The target was a phage protein, or possibly one domain of it. Its binding site was formed mainly by helices, with some loop residues.

Target sequence: MSNYSDLFQIIKIRVCQNNDFPTYSLAGTNNYRASQVWYRIGQIFTLECVLAEYRRCCSSDYYLLDNEKALHHLIFQITKWKLEDIRGLSLNDSLFIISDRLKPDYMPAEAAQFLRSLKLPVNHYSVDDFSEADWDPRENSVFL

Starting design, a helical minibinder of 73 residues: SFERILRNLSPEGRRALAEKNRRAAEYHQAKDAFEAVDEDDEDFERLEAELIAAFILYDEAEQNWHKYVLANA

The site offered charges (D6, K12), hydrophobic side chains (I10, I13, V142, F143) and a loop of small residues (A27, G28, T29), which the binder met chiefly with its third helix. Each step altered the incumbent, the best design so far, and its substitutions were carried forward only if it took the incumbent's place. Every structure and binding effect described here was computed, not measured.

## Step 1: N21D + Q63N

N21D + Q63N was predicted to diminish binding. In helix 2, N21 had grazed target M1, whereas the aspartate found no lasting partner. In helix 3, the shorter amide at position 63 still lay against target I13. Neither substitution could be blamed individually.

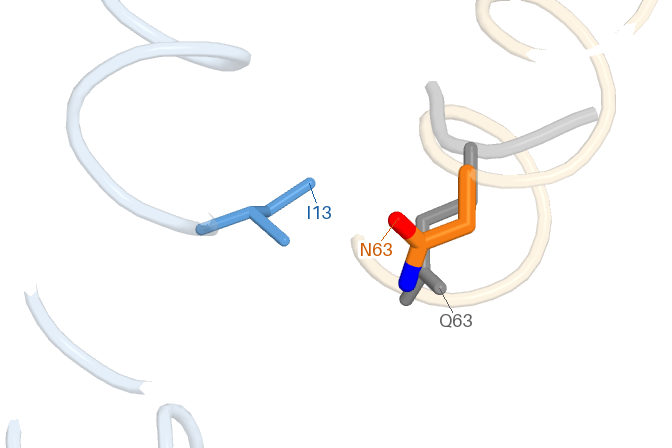
Q63N beside target I13, with the old side chain gray, the new one orange and the target residue blue. The close-ups each come from a single predicted structure, whose polar contacts are dashed; the text goes by what most predictions agree on, which may be fewer bonds.

## Step 2: I52V

I52V left the score essentially unchanged. The helix 3 isoleucine had brushed target A27, and valine brushed both Y24 and A27. Such light contact probably made one carbon dispensable.

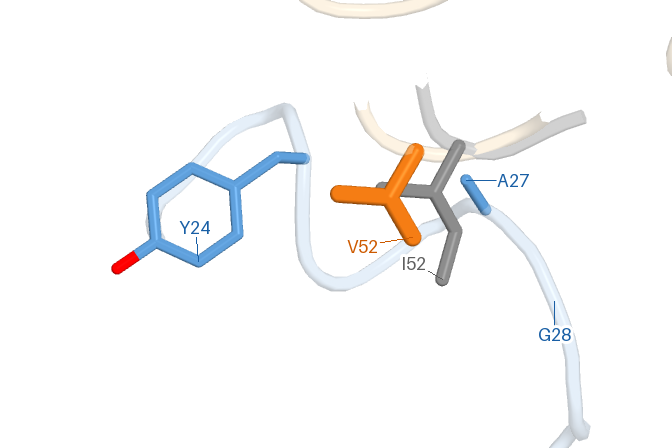
I52V with target Y24, A27 and G28.

## Step 3: F44D + H66Y

F44D + H66Y, both in helix 3, scored about level with the incumbent. Position 44 gave up a faint contact with target T29. Y66 kept the histidine's packing against target Q9, I10 and F143 and added a hydrogen bond to D6. Binder K20 lost its salt bridge to that aspartate, while binder E62 gained one to target K12, so gains and losses may have cancelled.

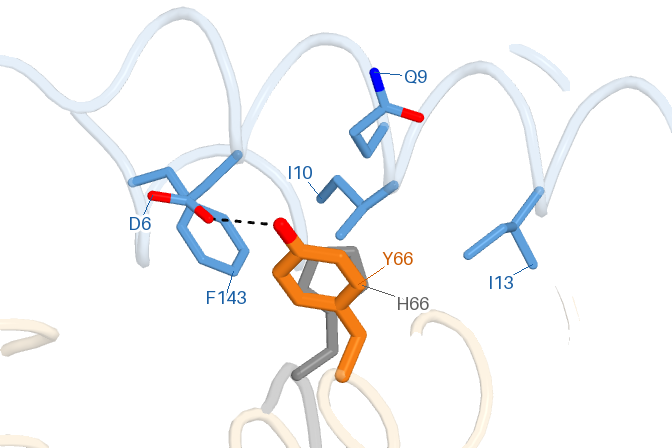
H66Y with target D6, Q9, I10, I13 and F143.

## Step 4: I52Y

I52Y was far inferior by the score. Tyrosine pressed against target Y24 and A27, where isoleucine had only skimmed A27, but binder E48 lost its contact with target G28 and its hydrogen bonds to T29. The bulky ring plausibly disturbed the binder's hold on the loop.

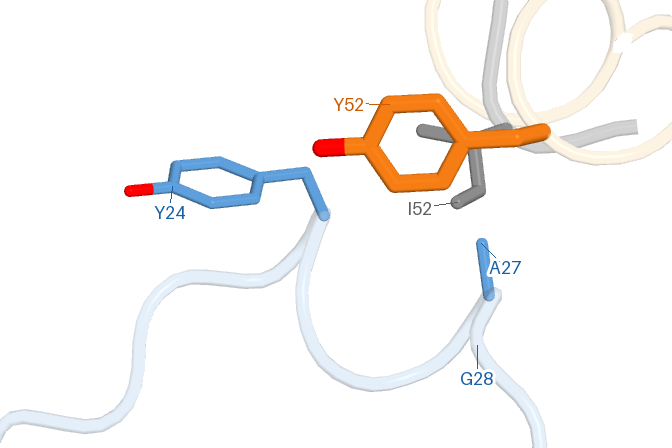
I52Y with target Y24, A27 and G28.

## Step 5: L51P + D59E

L51P + D59E was predicted to diminish binding severely. L51 had lightly touched target G28, and D59 had made a salt bridge with target K12 and a hydrogen bond with T23. The variant could not be placed reliably on the target, leaving its contacts unknown. Proline, which lacks a backbone amide hydrogen, may have distorted helix 3, although the longer acid could also have contributed.

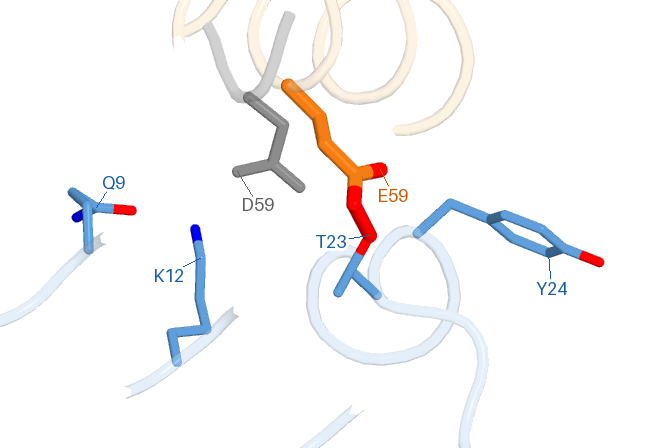
D59E with target Q9, K12, T23 and Y24.

## Step 6: F34W

F34W was superior by the score and became the incumbent. From helix 2, phenylalanine had rested on target G28, and tryptophan covered T29 as well. Glycine leaves the backbone exposed, and the broader indole probably made better use of that surface.

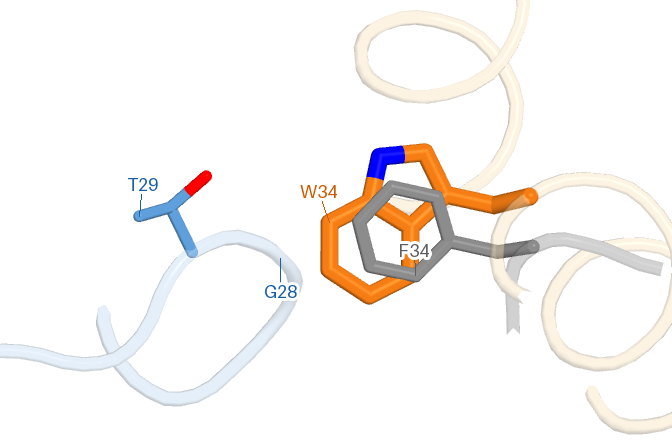
F34W with target G28 and T29.

## Step 7: F2Y

Predicted binding hardly moved with F2Y. The helix 1 ring stayed against target N3 and F143, and its new hydroxyl formed a hydrogen bond to D6. That bond may merely have replaced one to water.

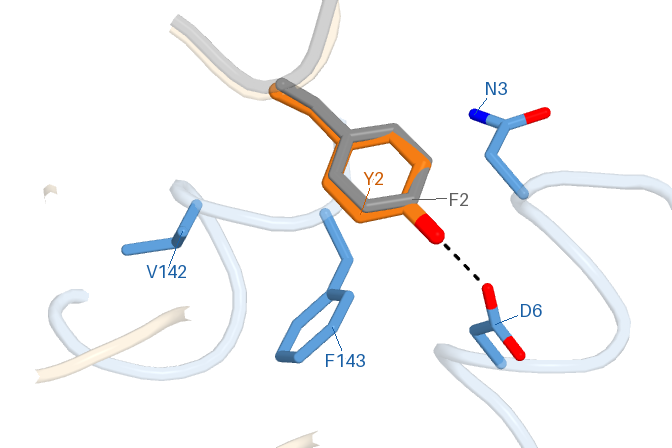
F2Y with target N3, D6, V142 and F143.

## Step 8: K31A

K31A proved inferior by the score. Shortening this helix 2 lysine removed a glancing contact with target L118, and binder Y58 came away from target Q9. These small changes explained the result only in part.

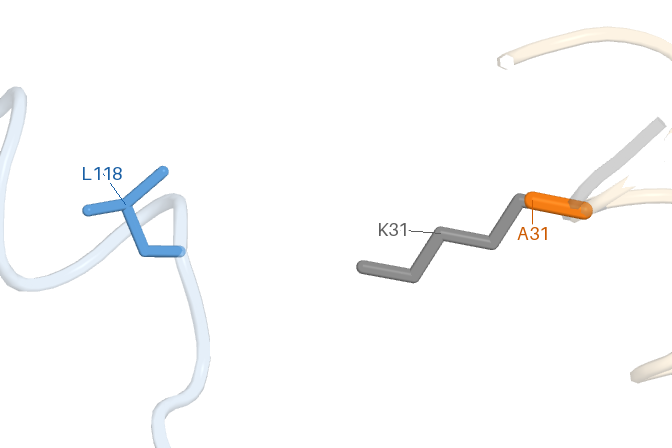
K31A with target L118.

## Step 9: L70N

With L70N, binding was predicted to diminish sharply. Near the end of helix 3, leucine had nestled against target E139 and V142, but asparagine held no persistent contact. The binder shifted and, despite new contacts elsewhere, its W34 and E48 left target G28. The leucine appeared to be a hydrophobic anchor that a polar amide could not replace.

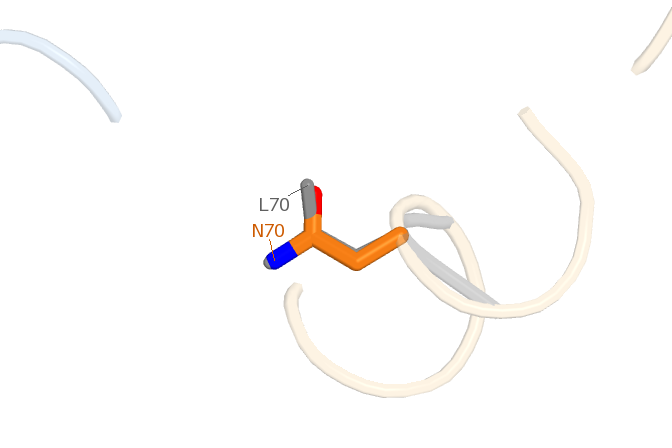
L70N, with the old binder laid onto the new pose and no target residue near enough to draw.

## Step 10: W65H

By the score, W65H was greatly inferior. The helix 3 tryptophan had donated a hydrogen bond to target D6, which the smaller histidine scarcely reached. The binder again shifted, breaking the salt bridge from its K20 to target D6 and loosening contacts with target G28. The indole's reach probably helped to set the binder's position.

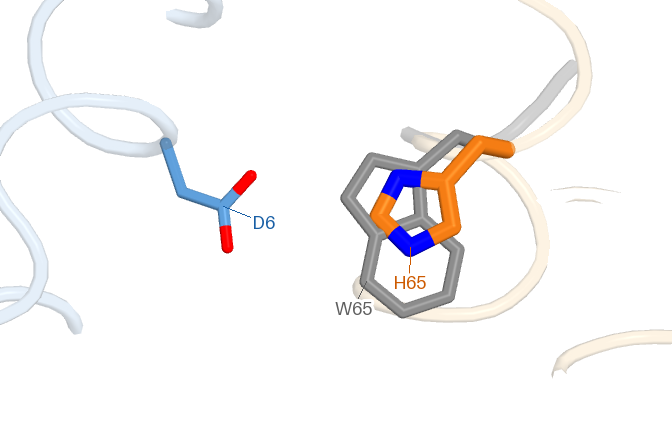
W65H with target D6, the old binder laid onto the new pose.

## Step 11: F2L + K67Q

F2L + K67Q was predicted to boost binding, and both substitutions entered the incumbent. Phenylalanine had sat against target N3 and F143, whereas leucine only brushed these and V142. Position 67, in helix 3, had no regular target partner before or after. Elsewhere, binder Y58 gained a hydrogen bond to target S5, and binder D59 met target I13. The benefit may have been indirect and could not be assigned to either substitution.

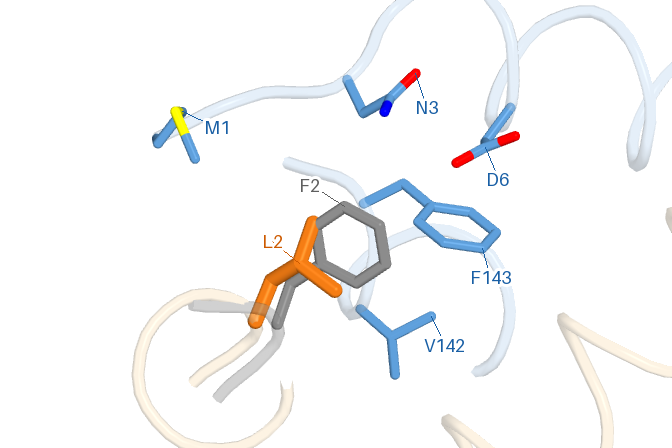
F2L with target M1, N3, D6, V142 and F143.

## Step 12: L51N

L51N was far inferior by the score. Leucine had lightly touched target A27 and G28, and asparagine formed a hydrogen bond to the A27 backbone. However, the contacts just gained by binder Y58 and D59 disappeared. Asparagine is polar and a poorer helix former than leucine, and may have unsettled the seating of helix 3.

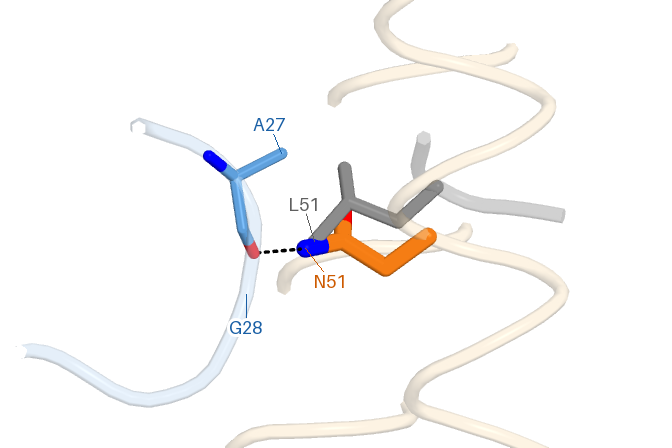
L51N with target A27 and G28.

## Step 13: Q63R

Q63R made no appreciable difference to predicted binding. Arginine kept the contact with target I13 but lost glutamine's hydrogen bond to Q17, suggesting that this bond was not essential.

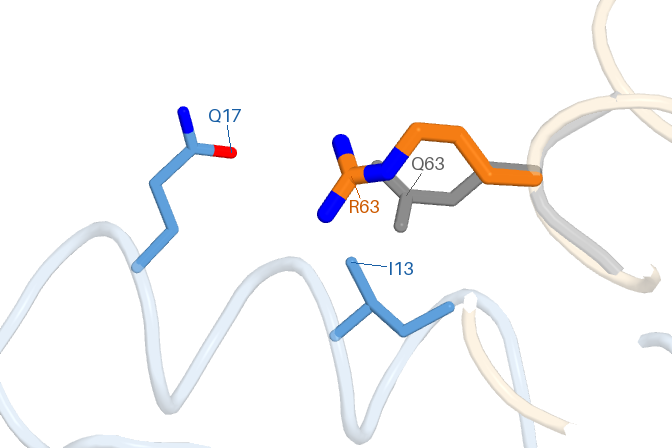
Q63R with target I13 and Q17.

## Step 14: F55Y

F55Y was predicted to diminish binding. In mid helix 3, phenylalanine had lain against target K12, T23, L26, A27 and W38. Tyrosine hydrogen-bonded to K12 and reached Y24 but left L26 and W38, while binder Y58 lost its hold on target S5 and Q9. Accommodating the hydroxyl may have displaced the ring and its neighbors.

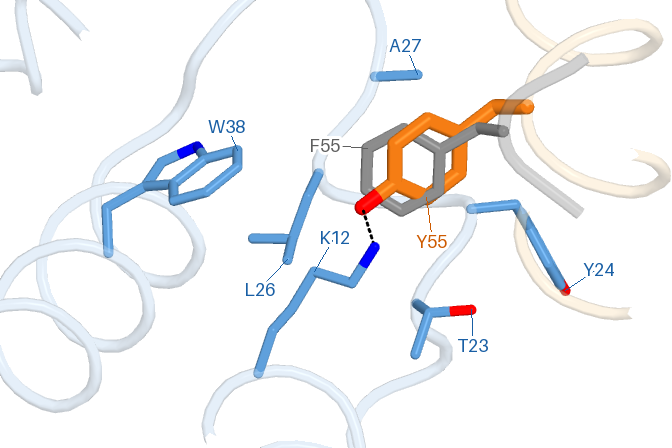
F55Y with target K12, T23, Y24, L26, A27 and W38.

## Step 15: F55D

F55D was superior by the score and was carried forward. Aspartate gave up most of the ring's packing, retaining target A27, but formed a salt bridge with target K12. Binder W65 lost its hydrogen bond to target D6. A compact, charged partner for the lysine apparently outweighed these losses, offering what tyrosine's neutral hydroxyl had not.

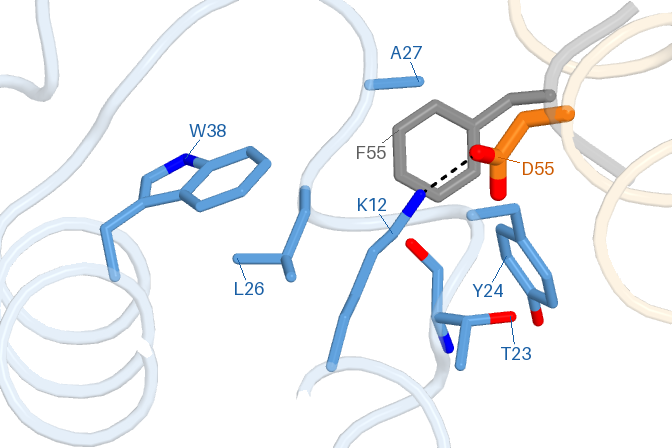
F55D with target K12, T23, Y24, L26, A27 and W38.

## Step 16: E62Y

E62Y was predicted to diminish binding greatly. The helix 3 glutamate had contacted target D6, Q9 and I13, with its negative charge close to that of D6. Tyrosine removed this repulsion, reached target I10 and hydrogen-bonded to the D6 backbone. Yet binder W65 parted from target F143, and binder H66 from target E139, suggesting that the rigid ring crowded its neighbors.

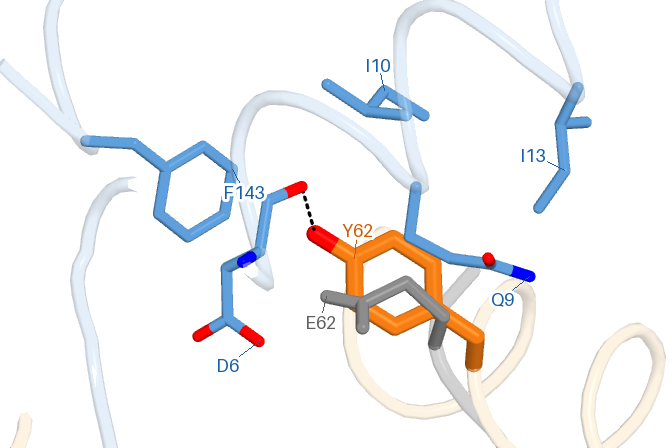
E62Y with target D6, Q9, I10, I13 and F143.

## Step 17: E62M

E62M, predicted to boost binding, became the incumbent. Methionine also removed the like charge, keeping the glutamate's partners and adding target I10 and F143. Hydrogen bonds returned from binder Q63 to target Q17 and from binder W65 to target D6. A flexible, nonpolar chain probably fitted this largely hydrophobic patch better than an acid or a ring.

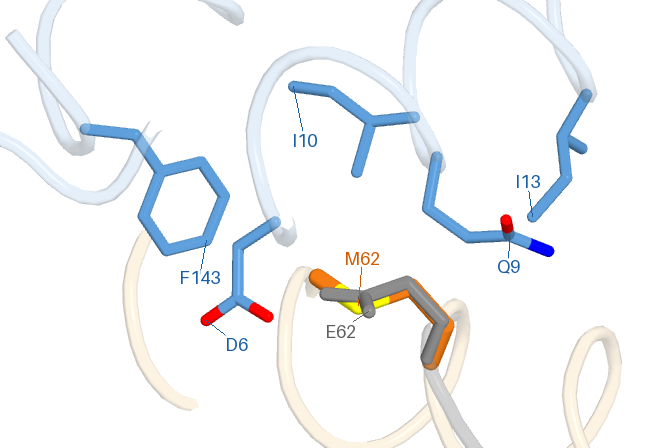
E62M with target D6, Q9, I10, I13 and F143.

## Step 18: I52E

I52E was comparable by the score and was not retained. Glutamate leaned on target Y24 as isoleucine had. Binder D55 gained a hydrogen bond to the Y24 backbone, perhaps offsetting the lost links from binder D59 to target K12 and from binder Q63 to target Q17.

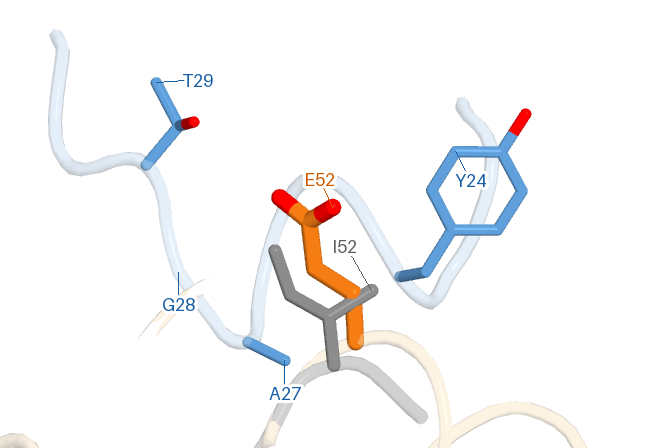
I52E with target Y24, A27, G28 and T29.

## The resulting design

The best design carried F2L + F34W + F55D + E62M + K67Q. It was far superior to the start by the score, and its interface was predicted with confidence.

Final sequence: SLERILRNLSPEGRRALAEKNRRAAEYHQAKDAWEAVDEDDEDFERLEAELIAADILYDEAMQNWHQYVLANA

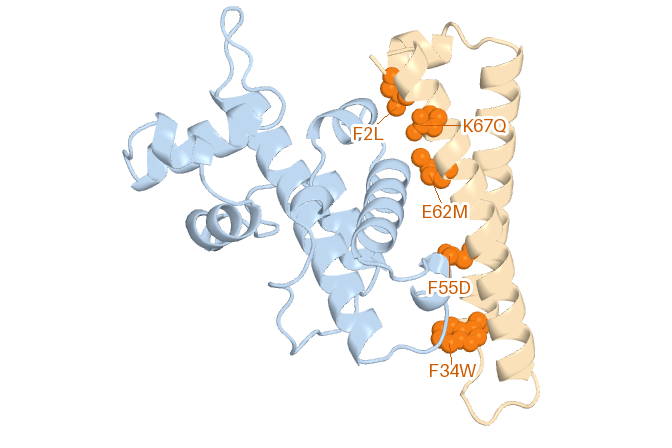
The final complex, with the target pale blue, the binder pale orange and side chains that differ from the start as orange spheres.

The predictions favored an interface carried by binder helix 3, with aspartates at 55 and 59 facing target K12, a flexible nonpolar residue at 62 against target I10, I13 and F143, and leucine at 70 against target E139 and V142. Target D6 was served by binder K20 and W65, and the target's G28 and T29 by binder E48 and a broad aromatic at 34. Binder L2 and Q67 were supported only as a pair.

On the binder, the predictions disfavored tyrosine at 52, 55 or 62, asparagine at 51 or 70, histidine at 65, alanine at 31 and probably proline within helix 3. Position 52 tolerated valine or glutamate, and 63 tolerated arginine. A new hydrogen bond was a poor guide to predicted binding when it came at the expense of neighboring contacts.